The target was a RidA/YER057c/UK114 family protein from Pseudomonadota.

Target sequence: MIQHISPGPLMSQAVIHNKTVTLSGQIAIDDQDADFATQTRAIFARIDSLLAEAGTDRSHMISANIWITDAGNFGAFNDLWTDWLNGAIPPARATVVSALVLPSLKIEIQVSAAIP

Starting minibinder sequence: MKTARQVARELLALLREVFREIARYGTEDLTEADLKRLRNGLKKAKERLASKKPDTPEDLYVMDILLGDAERIAKRYRRRRRARAARQ

A model of the two together, with the target as the first chain:
Amino acid sequence: MIQHISPGPLMSQAVIHNKTVTLSGQIAIDDQDADFATQTRAIFARIDSLLAEAGTDRSHMISANIWITDAGNFGAFNDLWTDWLNGAIPPARATVVSALVLPSLKIEIQVSAAIP
Amino acid sequence: MKTARQVARELLALLREVFREIARYGTEDLTEADLKRLRNGLKKAKERLASKKPDTPEDLYVMDILLGDAERIAKRYRRRRRARAARQ
């Protein structure tokens, strides 16, 4: 059985199947003009909220894909990421440099997690 | 498939209901982050509907996210409000 959280015309914010939740790519929708760190923290908060609604948390992440628009932010991202994980074992992770759909965005993150 | 304006109308209708509930029941069951999200959604929905420019695919993408966020917040607000009332 596939369960959907906030299904819309283009995407669901989260999809649950076989005790796994997959999130849509998360962006800083309310902080689009903010600096990299502010956008990243806003995305982490969105991920935490969706994972909690699915019955899980960041310590159960399986995978993370990160898109950043500027390679110069990779070090800052790693610092923010490590702080956010707060000692949890990291998921499988990929980070690439790419343009994003909305021009002011500096970062997008898509994660999946196990549901205990 | 719905257009960005169609989604903006749905978002506006939902937010008008939620803000009426906030006026009646208060904000105890909402966070400041929730309120920021709802206010931004209201602003963006009004802007989309007032615009003379044609909808773009990016407009639909933004409206889709904002509607989903508003629905999740409204559902949680109503649930928490009912749970608090039941304990009293």

All structures were predicted, and each effect was computed by comparing modelled interfaces rather than measured.

## Round 1: position 68

Alanine in place of Gly68, in the binder's third helix, gave a predicted gain. The glycine backbone had hydrogen-bonded to target Ser6, whereas alanine packed against target Gln13. Elsewhere, binder Met1 reached target Leu10, and binder Asp69 came near the like-charged target Asp30. The added methyl group may have filled a little space while favoring the helix. This design became the parent sequence.

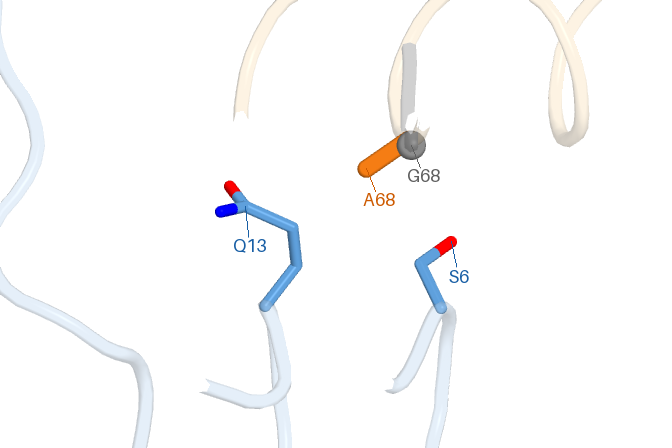
Alanine (orange) in place of binder Gly68 (gray), with target Ser6 and Gln13 (blue). Only one of the repeated predictions is pictured each time, with dashes for its possible hydrogen bonds; only those that persist from model to model count as bonds in the text.

## Round 2: position 40

With alanine in place of Asn40, in the second helix, the binder underperformed in silico. Asparagine had both packed against target Asp30 and hydrogen-bonded to it, while alanine only grazed it. The loss probably reflected the removal of an amide well suited to this acidic loop, and Asn40 was retained.

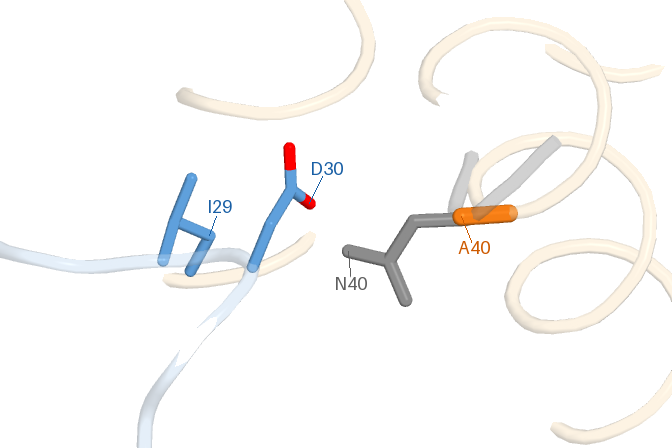
Alanine in place of binder Asn40, with target Ile29 and Asp30.

## Round 3: position 61

Arginine in place of Tyr61, in the third helix, was predicted to impair binding severely. Tyrosine had lain against a hydrophobic patch formed by target Met11, Ile27, Val101 and Leu102. Arginine exchanged that packing for a salt bridge with target Glu108, and binder Glu58 picked up contact with target Val101. The ion pair was apparently a poor replacement for a ring covering nonpolar surface, and the substitution was discarded.

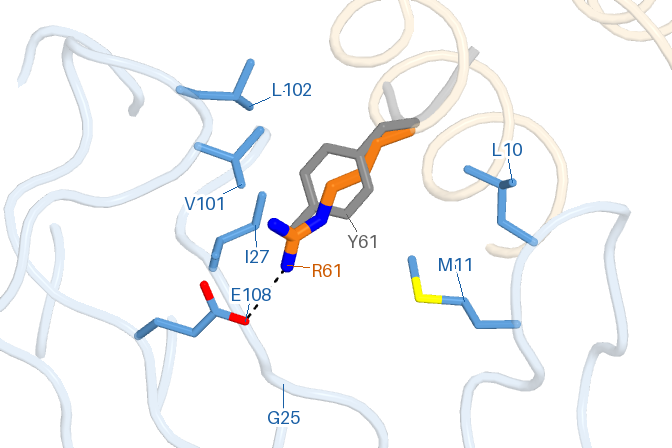
Arginine in place of binder Tyr61, with target Leu10, Met11, Gly25, Ile27, Val101, Leu102 and Glu108.

## Round 4: position 68

A predicted loss followed from lysine in place of Ala68. Lysine packed on target Ser6 instead of Gln13. One helical turn away, binder Asp64 lost its contact with target Gly8 and its hydrogen bonds to the backbone of target Leu10 and Met11. The long side chain may have unsettled the helix's fit against this loop, and alanine was kept.

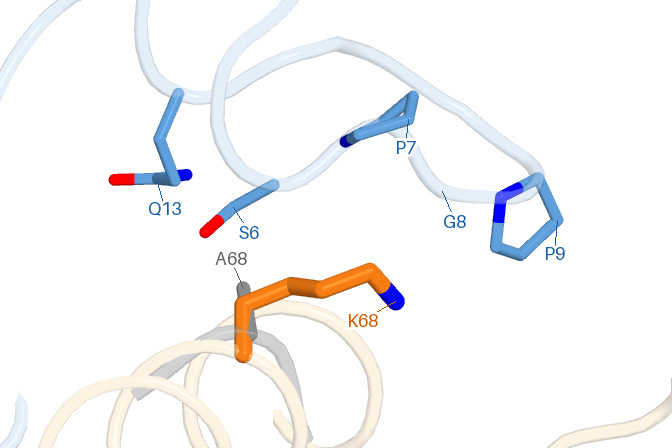
Lysine in place of binder Ala68, with target Ser6, Pro7, Gly8, Pro9 and Gln13.

## Round 5: position 60

Glutamate in place of Leu60, in the third helix, underperformed the parent sequence in silico. Leucine had packed against target Leu10, which glutamate scarcely reached. Binder Asp64 gained packing on that leucine but lost contact with target Pro9, along with its backbone hydrogen bonds to target Leu10 and Met11. A carboxylate was presumably ill suited to a nonpolar partner, especially so near another acid. Leu60 stayed.

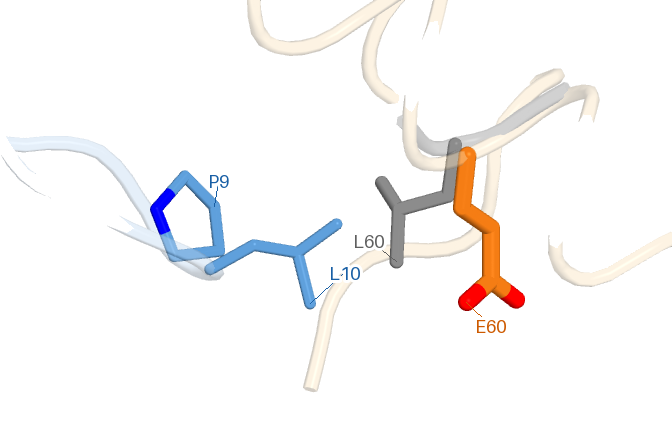
Glutamate in place of binder Leu60, with target Pro9 and Leu10.

## Round 6: position 61

Alanine in place of Tyr61 produced a large predicted loss. The ring's contacts with target Met11, Ile27, Val101 and Leu102 vanished, leaving only a faint touch on target Leu10. Binder Ile65 also lost target Met11, although binder Glu58 gained target Val101. Since both a small neutral residue and a long charged one fared poorly, the missing aromatic packing was the likely common cause. Tyrosine was retained.

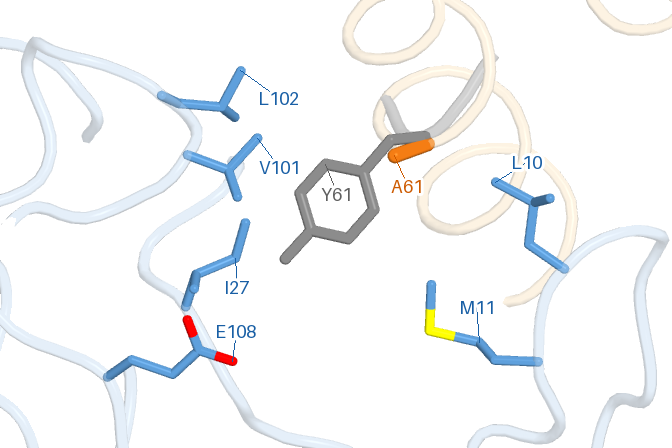
Alanine in place of binder Tyr61, with target Leu10, Met11, Ile27, Val101, Leu102 and Glu108.

## Round 7: position 72

Isoleucine in place of Arg72, in the third helix, left predicted binding essentially unchanged. Arginine had packed on target Ser6, Leu50 and Glu53, hydrogen-bonded to target Ser49 and formed a salt bridge with Glu53. Isoleucine gave up the polar interactions and rested against target Ile5, Ser6 and Glu53. Nonpolar packing seemed able to compensate here, but the parent sequence kept arginine.

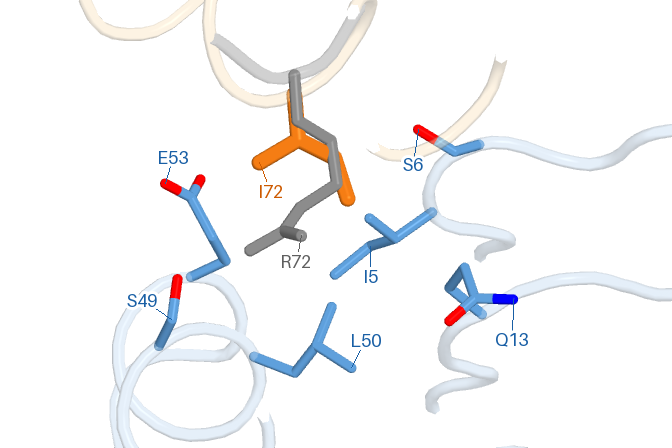
Isoleucine in place of binder Arg72, with target Ile5, Ser6, Gln13, Ser49, Leu50 and Glu53.

## Round 8: position 64

Binding was predicted to be impaired by methionine in place of Asp64, in the third helix. Aspartate had packed on target Gly8 and Pro9 and hydrogen-bonded to the backbone of target Leu10 and Met11. Methionine lay along this whole stretch without those bonds, and binder Tyr61 lost target Val101. The loop's backbone amides probably needed a good acceptor more than extra nonpolar cover, and Asp64 was kept.

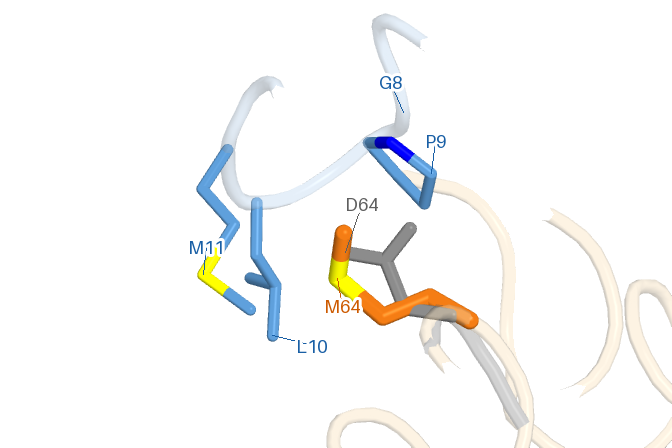
Methionine in place of binder Asp64, with target Gly8, Pro9, Leu10 and Met11.

## Round 9: position 69

Tyrosine in place of Asp69, also in the third helix, resulted in a predicted loss. Aspartate had formed a salt bridge with target Arg46 while lying near the like-charged target Asp30. Tyrosine removed that pairing of acids, packed on target Gln13, Arg46 and Leu50, and hydrogen-bonded to target Gln26. These additions apparently did not repay the lost salt bridge or the cost of accommodating a ring. The substitution was dropped.

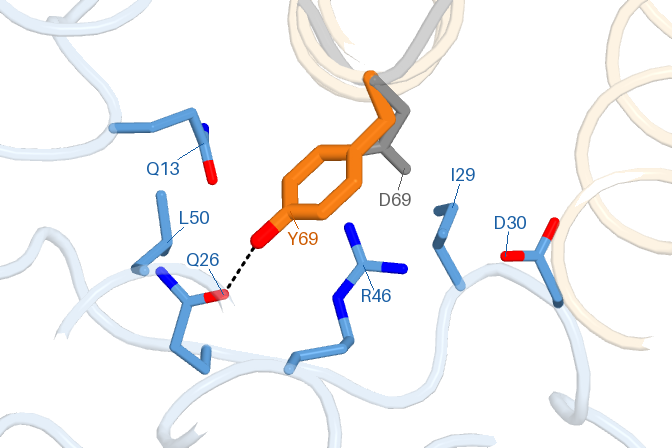
Tyrosine in place of binder Asp69, with target Gln13, Gln26, Ile29, Asp30, Arg46 and Leu50.

## Round 10: position 37

Serine in place of Arg37, in the second helix, outperformed the parent sequence in silico. Arginine had packed against target Asp30 and formed a salt bridge with it, but also sat near the positive target Arg46. Serine hydrogen-bonded to Asp30 without that repulsion, and binder Asn40 gained a hydrogen bond to the backbone of target Ile29. Either change may have contributed. The design carrying Ser37 and Ala68 became the parent sequence.

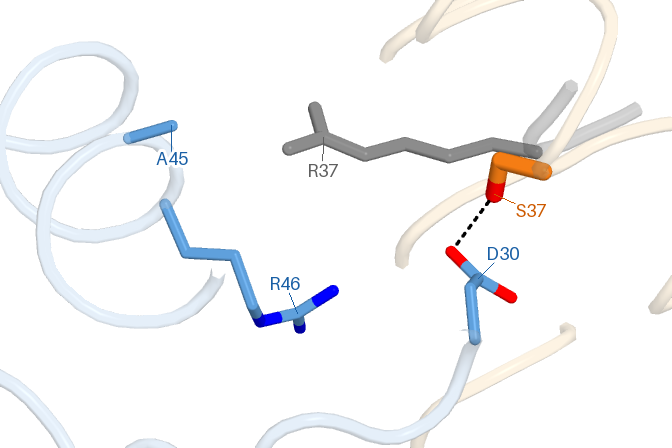
Serine in place of binder Arg37, with target Asp30, Ala45 and Arg46.

## Round 11: position 64

Glutamine in place of Asp64 brought no appreciable predicted change. It kept aspartate's hydrogen bond to the backbone of target Leu10, lost the one to Met11, and shifted its packing from target Gly8–Leu10 to Pro9–Met11. Binder Leu60 gained target Pro9, while binder Ala68 lost target Gln13. Set beside methionine, this suggested that a hydrogen-bond acceptor mattered more than negative charge. Aspartate remained in the parent sequence.

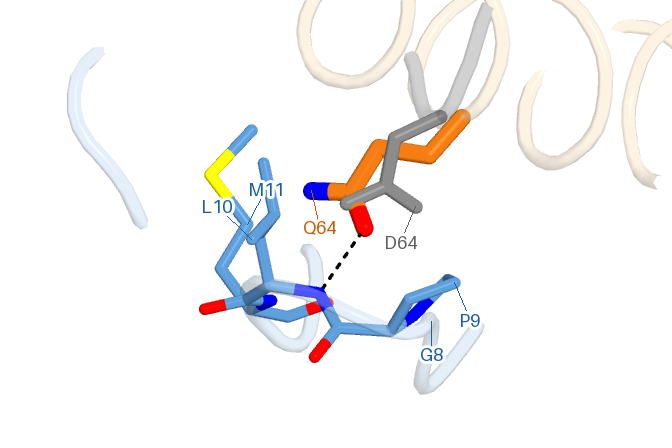
Glutamine in place of binder Asp64, with target Gly8, Pro9, Leu10 and Met11.

## Round 12: position 43

The design with arginine in place of Lys43 performed on a par with the parent sequence in silico. Neither side chain made lasting contact with the target from this position in the second helix, and the positive charge was conserved. The substitution was not carried forward.

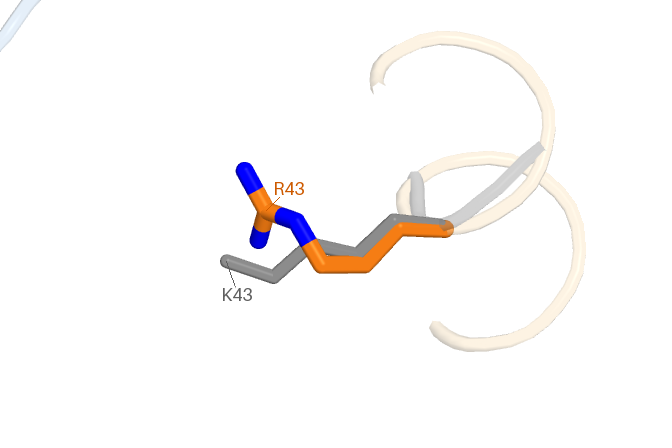
Arginine in place of binder Lys43, with no target residue near enough to be shown.

## Round 13: position 2

Arginine in place of Lys2, in the binder's N-terminal loop, was predicted to be neutral. Lysine had only brushed target Pro9, and arginine made similarly slight contact with target Gly8 and Pro9. Such marginal contacts probably contributed little with either residue, and lysine was retained.

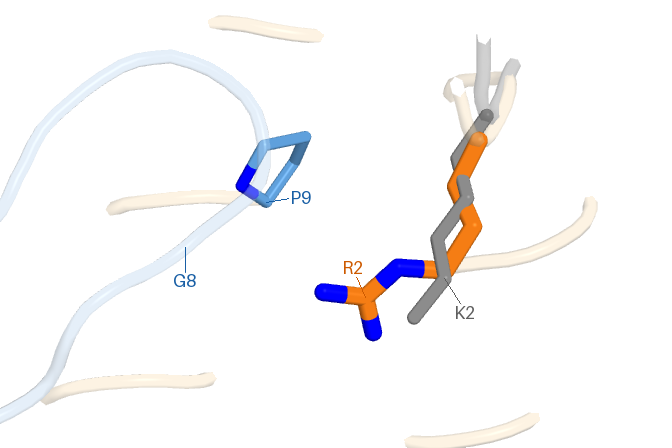
Arginine in place of binder Lys2, with target Gly8 and Pro9.

## Round 14: position 65

With tryptophan in place of Ile65, in the third helix, the design underperformed by a wide margin in silico. Isoleucine had nestled against target Met11, Ile27 and Ile29. Tryptophan kept these partners and extended to target Gln13, Gly25, Gln26 and Arg46, while binder Tyr61 gained target Leu10. However, binder Asn40 lost its packing on target Asp30, and binder Asp64 lost both target Gly8 and its hydrogen bond to the target Met11 backbone. The indole was probably too bulky and displaced neighboring interactions. Ile65 was kept.

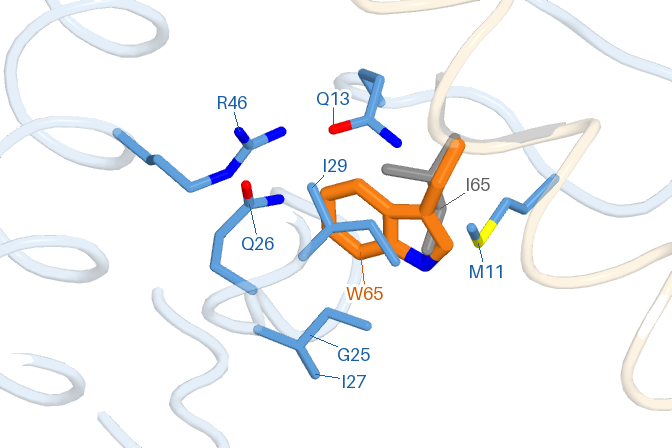
Tryptophan in place of binder Ile65, with target Met11, Gln13, Gly25, Gln26, Ile27, Ile29 and Arg46.

## Round 15: position 68

Glycine in place of Ala68 made little difference to predicted binding. The packing on target Gln13 disappeared, and glycine had only glancing contact with target Ser6. This reversed the round 1 substitution, now with Ser37 present, yet caused no matching loss. The contacts did not explain the discrepancy, so alanine's advantage may have been modest or dependent on context. Alanine stayed in the parent sequence.

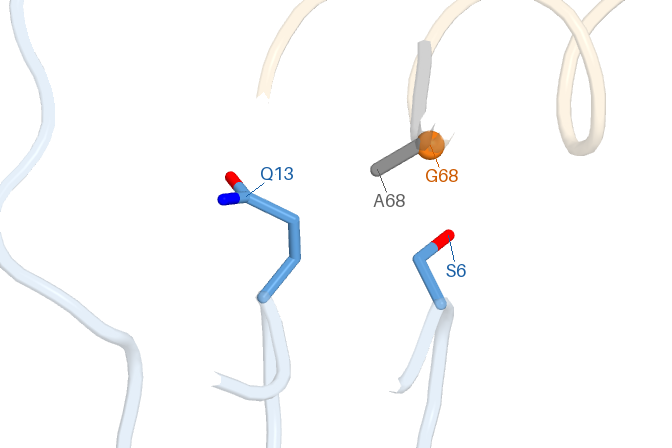
Glycine in place of binder Ala68, with target Ser6 and Gln13.

## Round 16: position 36

Neither a predicted gain nor a loss came from histidine in place of Lys36, in the second helix. Lysine's salt bridge with target Asp31 gave way to hydrogen bonds with that residue and with the backbone of target Asp30. The acidic loop appeared to accept either kind of polar partner, and Lys36 was retained.

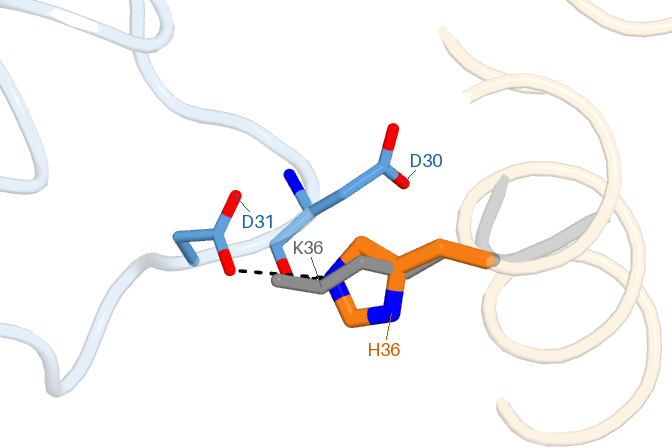
Histidine in place of binder Lys36, with target Asp30 and Asp31.

## Round 17: position 68

Proline in place of Ala68 roughly matched the parent sequence in silico. It preserved the packing on target Gln13 and added target Ser6, which binder Arg72 ceased to contact. Although proline usually disrupts helices, its compact ring seemed to be accommodated, consistent with a site that tolerated small residues better than lysine. It was not adopted.

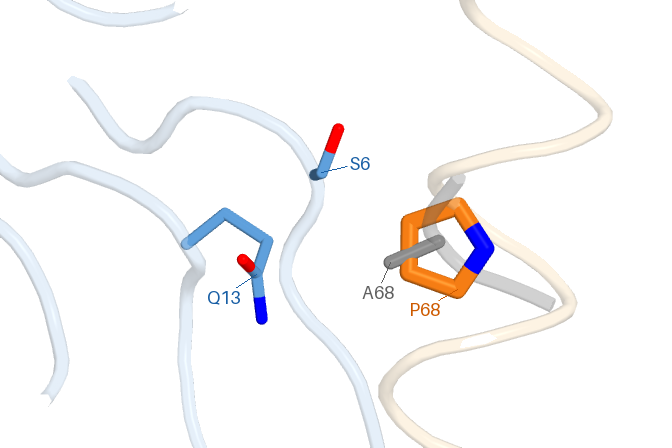
Proline in place of binder Ala68, with target Ser6 and Gln13.

## Final design and target preferences

The best design was that of round 10, with serine in place of Arg37 and alanine in place of Gly68. It outperformed the starting sequence in silico, and its interface was predicted with confidence.

Final sequence: MKTARQVARELLALLREVFREIARYGTEDLTEADLKSLRNGLKKAKERLASKKPDTPEDLYVMDILLADAERIAKRYRRRRRARAARQ

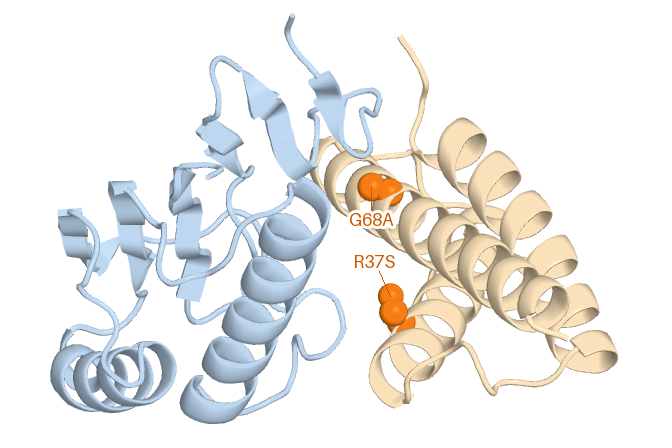
The final complex, with the target in pale blue, the binder in pale orange and the side chains that differ from the start as orange spheres.

The predictions favored a hydrophobic center on the binder's third helix, with aromatic Tyr61 covering target Met11, Ile27, Val101 and Leu102, and medium-sized Ile65 against target Met11, Ile27 and Ile29. Removing the ring at 61 or introducing tryptophan at 65 caused the largest predicted losses. Binder Val62 and Leu66 also packed on target Ile29 but were not varied.

Along the target loop from Ser6 to Met11, the models preferred nonpolar leucine at binder position 60, a hydrogen-bond acceptor such as aspartate or glutamine at 64, and a compact residue at 68. Glutamate, methionine and lysine, respectively, were disfavored, and each cost the hydrogen bonds to this loop's backbone.

Around target Asp30 and Arg46, the predictions favored small, neutral serine over arginine at binder position 37, a polar amide over alanine at 40, and an acid over tyrosine at 69. Binder positions 36 and 72 tolerated the alternatives tried, as did the peripheral positions 2 and 43. Overall, the models favored side chains that fitted the available space and preserved neighboring hydrogen bonds over those that simply touched more of the target.